# Shaping a minibinder against a transglycosylase SLT domain

A helical glutamate, its negative charge right beside an isoleucine, marks this site on a transglycosylase SLT domain-containing protein from Sphingomonadales. The binder has 64 residues. All structures and outcomes here are model predictions, untested by experiment.

Target: MSSYLGSVSNAGDRVTRAIAASAQRTGVDFDYLMGQARIESGLNPNAKAGTSSATGLYQFIDQSWLGVVEKHGYKHGLDWAANAIQRDGRGRYRVDDPQTRQSILALRKNPEIAALMAGAFRTQEMREIQVHRRG

Starting binder: QLISFIKEAVKNASPEKREKVEKLLKEFEKKFKEKGLKFGNSPTDETFELQRELKLEVFDIIMS

Predicted structure:
Amino acid sequence: MSSYLGSVSNAGDRVTRAIAASAQRTGVDFDYLMGQARIESGLNPNAKAGTSSATGLYQFIDQSWLGVVEKHGYKHGLDWAANAIQRDGRGRYRVDDPQTRQSILALRKNPEIAALMAGAFRTQEMREIQVHRRG
Amino acid sequence: QLISFIKEAVKNASPEKREKVEKLLKEFEKKFKEKGLKFGNSPTDETFELQRELKLEVFDIIMS
Repeated sequence: MSSYLGSVSNAGDRVTRAIAASAQRTGVDFDYLMGQARIESGLNPNAKAGTSSATGLYQFIDQSWLGVVEKHGYKHGLDWAANAIQRDGRGRYRVDDPQTRQSILALRKNPEIAALMAGAFRTQEMREIQVHRRG
Repeated sequence: QLISFIKEAVKNASPEKREKVEKLLKEFEKKFKEKGLKFGNSPTDETFELQRELKLEVFDIIMS
């Protein structure tokens, strides 16, 4: 049995467990997701950018968050959120009810949900990167 | 910040990895210009996804 250093509960332990769970569920490499979170937010689930709408552990902007939740939220108990997200005539994501919109966007600060959505988003990005770089 | 991320990422990188990152930066500077976006500034929602794509590709190079 491995022994744990610093296994007493703190915000860092919760974030690490959230990222590990995402890696397991999405198949994205744990070290990649951990490195990304360090890069994006310094592992701070409450991070807010000053120049954009980027929020949370993985610094999702509003449109990216709404998009990943609309596409992948049903897999993770977020049917209520996914069902509320619509596409407008230009393909942008919107939520008609302001309080529902606020609740969905606030999930970016939940490290478990943010990490799951980051894993899902990474699989889409990996497909995009592979196609583009091969061109 | 994007620039400080890139500087830190390449700090201990091999010459081969630094060259790959430099080529990647030139590619992305072109992509930014084609979209009428400024490279290297603090991200806005408009620039965020392209800057994130660059950060991830730098990360992939460094971790390879």

Each variant is built on, and compared with, the current lead, initially the starting binder. Changes always refer to binder residues.

## Variant 1

Is p.Asp45Asn a predicted gain, loss or wash? A loss. Asp45, early in helix 3, hydrogen-bonds to target Ser53, including its backbone, and rests against Ile61. Asparagine leaves no reliable pose, suggesting that this loop needs the carboxylate as an acceptor. The change is dropped.

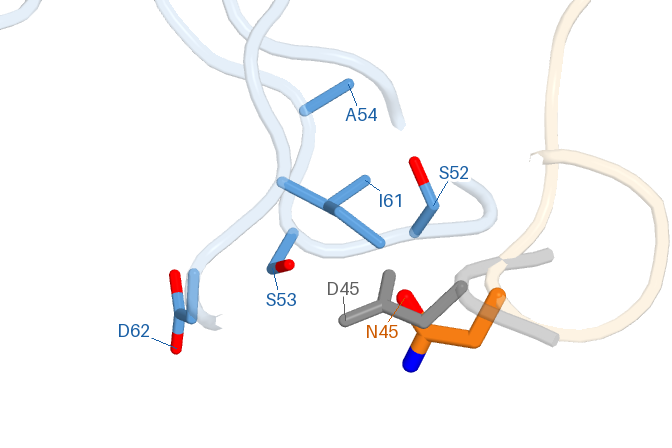
p.Asp45Asn near target Ser53 and Ile61, with the old side chain gray, the new one orange and target residues blue. Each close-up shows one of several predicted models, with close polar atoms joined by dashes; some don't hold up in repeat predictions, and the text doesn't count them.

## Variant 2

Does p.Arg52Pro + p.Asp60Glu weaken predicted binding? Yes, it does. In helix 3, Arg52 forms salt bridges with target Glu40 and Glu125, and Asp60 with target Arg122. The variant cannot be placed confidently and is discarded. Proline, which removes the charge and strains helices, is the likelier culprit.

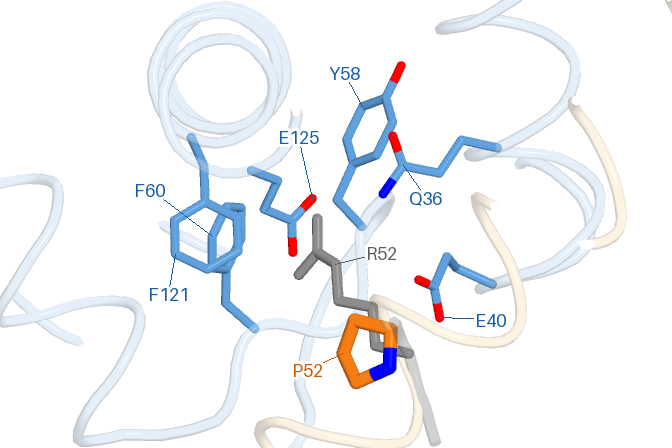
p.Arg52Pro, overlaid on the earlier pose, near target Glu40, Phe121 and Glu125.

## Variant 3

With p.Lys31Leu + p.Arg52Ala + p.Glu57Asp + p.Phe59Arg, should we expect improvement? No, expect a decline. The changes remove Arg52's charge and Lys31's hydrogen-bond donor to target His132, shorten Glu57 beside target Ile129, and put a charge where Phe59 covers target Tyr32, Gly35 and Ile39. Any could explain the lack of a dependable pose, and none is kept.

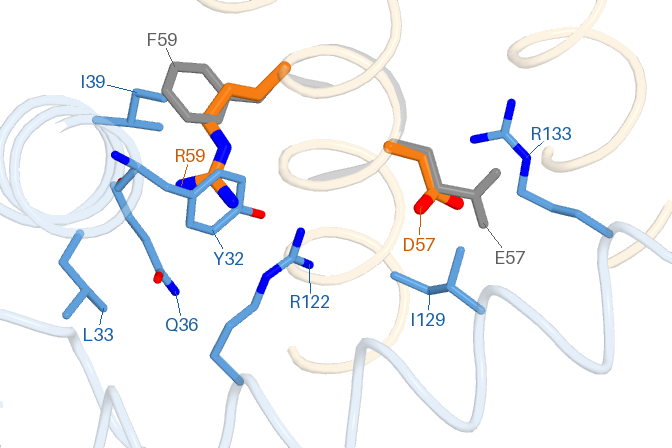
p.Phe59Arg + p.Glu57Asp, overlaid on the earlier pose, near target Tyr32, Ile39 and Ile129.

## Variant 4

How does p.Lys55Glu + p.Leu56His alter the predicted interaction? It is diminished. In helix 3, Lys55 pairs with target Glu40, while Leu56 lies against target Tyr32 and Gln36. No convincing pose remains, plausibly because Glu55 repels Glu40, though histidine may contribute. Both changes are dropped.

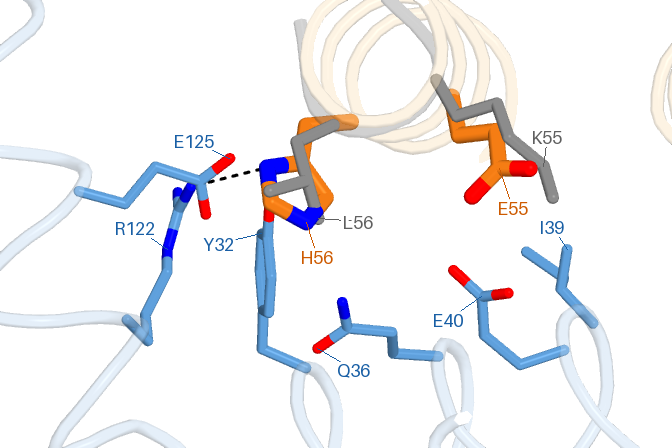
p.Leu56His + p.Lys55Glu near target Tyr32, Gln36 and Glu40.

## Variant 5

Does p.Thr44Pro send predicted binding up, down or leave it flat? Up. Both residues only graze target Thr51 and Ser52, but binder Ser42 gains a backbone hydrogen bond to Thr51. Proline suits the start of a helix and may steady helix 3 here. This becomes the current lead.

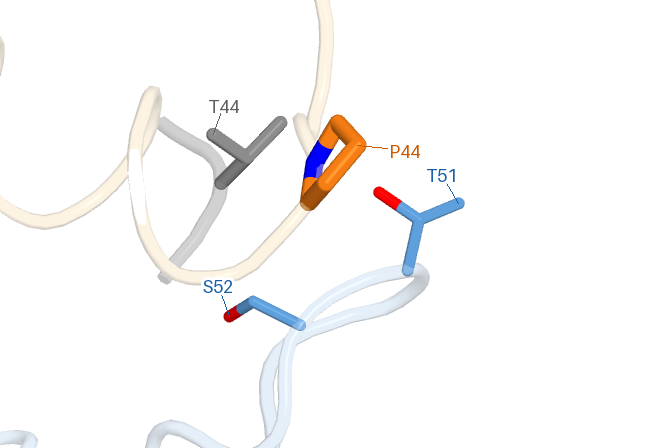
p.Thr44Pro beside target Thr51 and Ser52.

## Variant 6

Is p.Phe48Trp + p.Leu56Pro + p.Glu57Pro a predicted gain, loss or wash? A loss. Phe48 sits against target Ser52, Ala54, Gln59 and Ile61; tryptophan hydrogen-bonds to Gln59's backbone and reaches Phe121. However, the pose moves, the binder's loop releases target Thr51, position 56 loosens from target Gln36, and Glu57's salt bridge to target Arg134 disappears. The prolines probably distort helix 3, so tryptophan cannot be judged separately. Nothing carries forward.

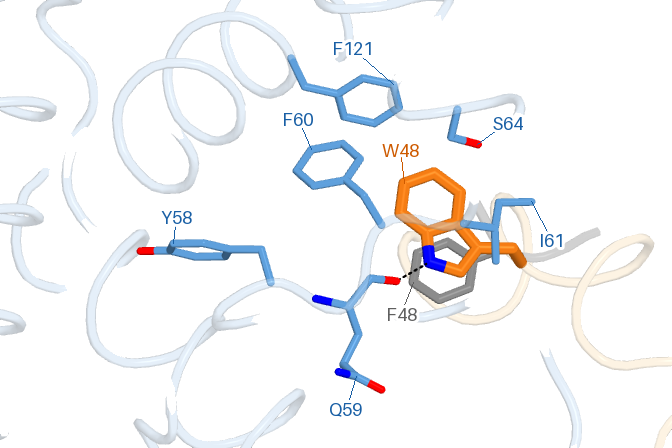
p.Phe48Trp, with the old binder overlaid on the new pose, near target Gln59, Ile61 and Phe121.

## Variant 7

Does p.Phe48His + p.Arg52Lys + p.Phe59Leu weaken predicted binding? No, it strengthens it. His48 retains contact with target Ala54 and Ile61 and adds a hydrogen bond to Gln59's backbone. Position 52 trades its Glu40 salt bridge for a hydrogen bond to target Tyr58's backbone, while Lys55 pairs with Glu40. Leu59 keeps phenylalanine's partners and adds target Gln36, and binder Met63 settles against target Asp31 and Tyr32. Smaller side chains may seat the helix better, though the credit cannot be divided. All are kept.

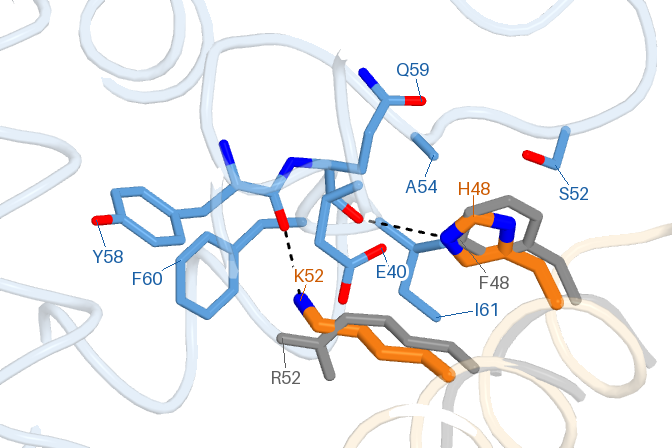
p.Phe48His + p.Arg52Lys near target Glu40, Tyr58, Gln59 and Ile61.

## Variant 8

With p.Ala9Met + p.Thr47Arg, should we expect improvement? Yes, improvement is expected. Neither old residue holds a lasting contact. Met9 reaches from helix 1 to target Ile39, while Arg47 brushes target Thr51, and the Glu40 salt bridge passes from Lys55 to Lys52. Added nonpolar contact is a plausible reason, though untested alone. Both join the current lead.

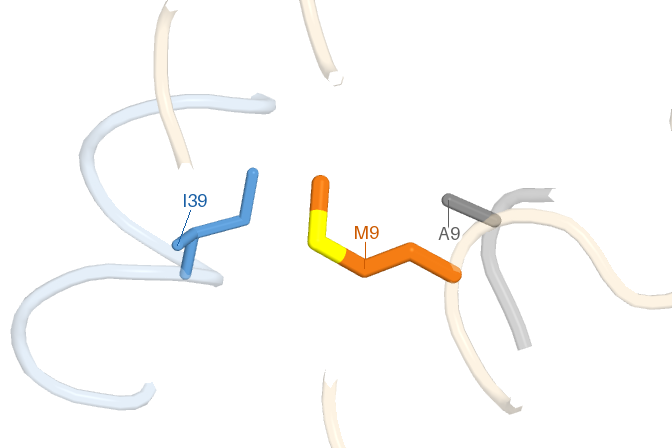
p.Ala9Met beside target Ile39.

## Variant 9

How does p.Lys38Leu alter the predicted interaction? It is enhanced. Neither residue at this loop position holds on to the target. Binder His48 gains contact with target Ser52, but the contacts do not really explain the improvement. Leu38 is kept.

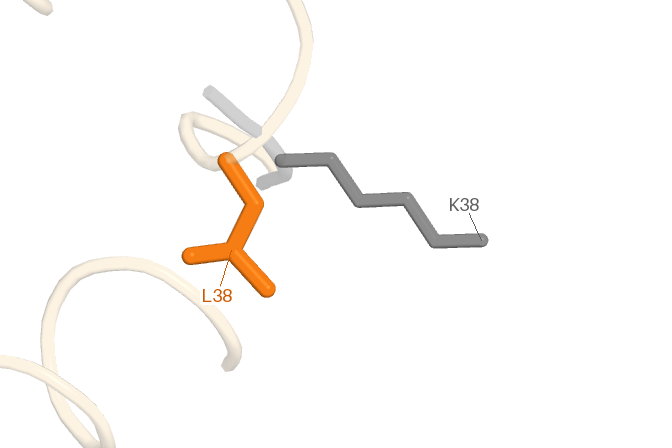
p.Lys38Leu, with no target residue near enough to draw.

## Variant 10

Does p.Phe5Val + p.Glu22Lys + p.Glu53Lys + p.Leu56Ala send predicted binding up, down or leave it flat? Up. Val5 and Ala56 touch target Ile39 and Gln36, respectively, more lightly than their predecessors. Neither new lysine makes lasting target contact, and the Glu40 salt bridge returns from Lys52 to Lys55. Less crowding or more positive charge might help, but the contacts leave the cause unclear. This becomes the current lead.

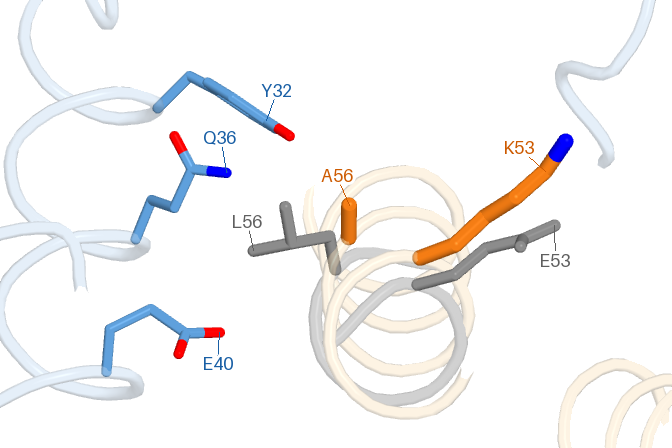
p.Leu56Ala + p.Glu53Lys near target Tyr32, Gln36 and Glu40.

## Variant 11

Is p.Lys20Gln + p.Asp45Tyr + p.Ser64Gly a predicted gain, loss or wash? A large loss. Binder Lys20 and Ser64 have no regular partners, whereas Asp45 grips target Ser53. As with asparagine there, no trustworthy pose emerges, so losing the carboxylate is the likeliest cause. The variant is discarded.

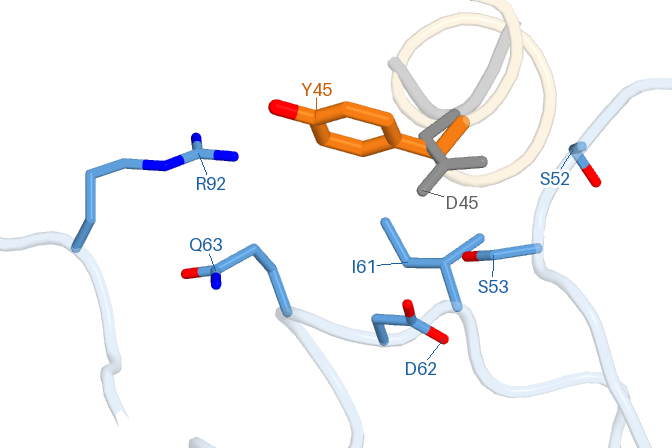
p.Asp45Tyr, overlaid on the earlier pose, near target Ser53, Ile61 and Asp62.

## Variant 12

Does p.Asp60Glu weaken predicted binding? No, it looks unaffected. The longer acid keeps the salt bridge to target Arg122 and also leans against it. This supports blaming proline in variant 2, although the background differs. Asp60 stays.

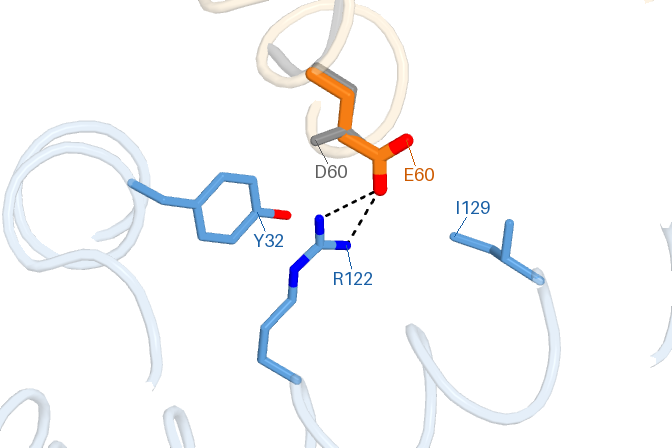
p.Asp60Glu near target Tyr32, Arg122 and Ile129.

## Variant 13

With p.Val5Ile, should we expect improvement? No, expect no meaningful change. Both helix 1 residues merely skim target Ile39, so the extra carbon apparently adds little. Val5 stays.

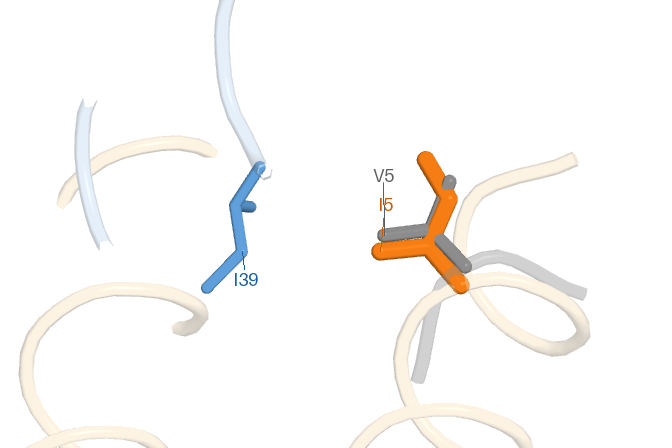
p.Val5Ile beside target Ile39.

## Variant 14

How does p.Glu27Lys alter the predicted interaction? It is essentially unaltered. This helix 2 position has no steady target partner with either charge, which probably explains the indifference. Glu27 stays.

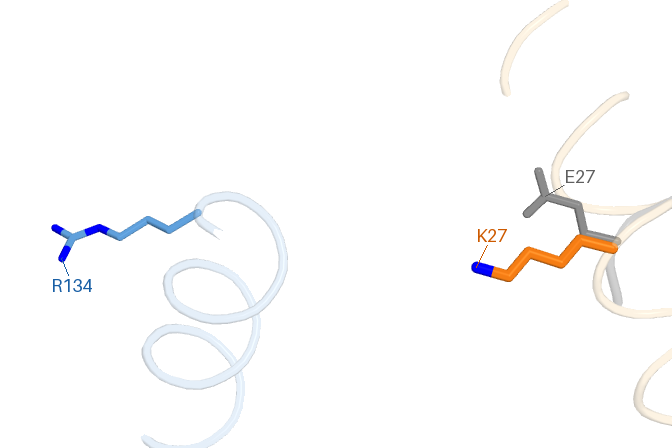
p.Glu27Lys near target Arg134.

## Variant 15

Does p.Glu49Lys + p.Leu59Ile send predicted binding up, down or leave it flat? Far down. Lys49 still touches target Ile61 but loses glutamate's hydrogen bond to target Ser64. Ile59, branched nearer the backbone than leucine, no longer reaches target Ile39. Either loss could matter, and a regained salt bridge from Lys52 to target Glu40 does not compensate. Both changes are dropped.

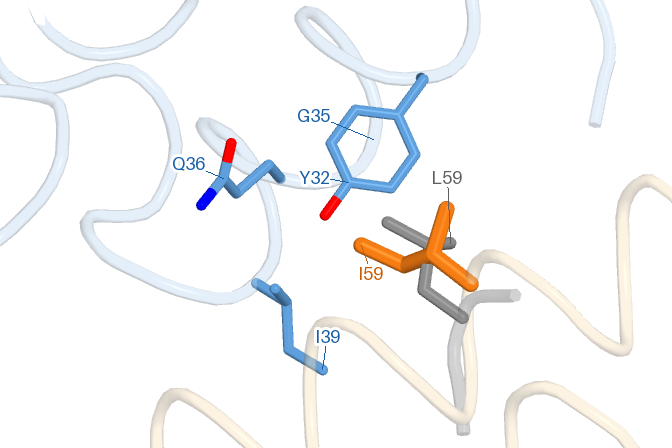
p.Leu59Ile near target Tyr32, Gly35, Gln36 and Ile39.

## Variant 16

Is p.Lys20Glu a predicted gain, loss or wash? A wash. Neither residue engages the target from helix 2, so charge here seems unimportant. Lys20 stays.

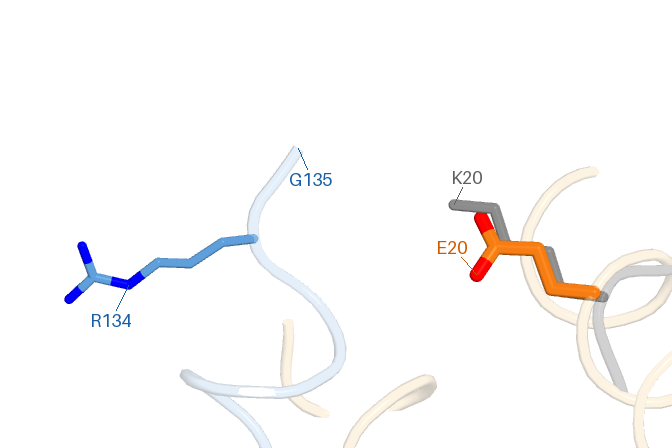
p.Lys20Glu near target Arg134 and Gly135.

## The resulting binder

Variant 10 is the best overall, carrying the changes from variants 5, 7, 8 and 9 along with its own. It is predicted to bind far better than the start, with a confidently modelled interface.

Final binder: QLISVIKEMVKNASPEKREKVKKLLKEFEKKFKEKGLLFGNSPPDERHELQKKLKAEVLDIIMS

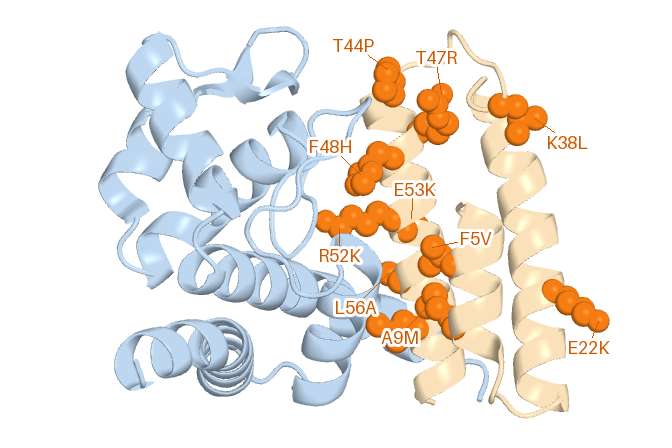
The final complex, with the target pale blue, the binder pale orange and side chains that differ from the start as orange spheres.

## What this target wants

The predictions favor an interface carried by helix 3. Near its start, they favor proline at 44 and aspartate at 45, facing target Ser52 and Ser53. His48 and Lys52 donate hydrogen bonds to the backbone of target Gln59 and Tyr58, and Glu49 bonds to target Ser64.

Further along, they favor lysines at 52 and 55 beside target Glu40, and either acid at 60 opposite Arg122. Nonpolar Met9, Leu59 and Met63 together cover the target helix from Asp31 to Ile39, while alanine suffices at 56. Away from the interface, Leu38 helps for unclear reasons, and charge at 20 or 27 matters little.

The clearest thing to avoid is replacing Asp45. Prolines inside helix 3, an acid at 55, lysine at 49, and arginine or isoleucine at 59 also accompany weaker predicted binding, though each appears only alongside other changes.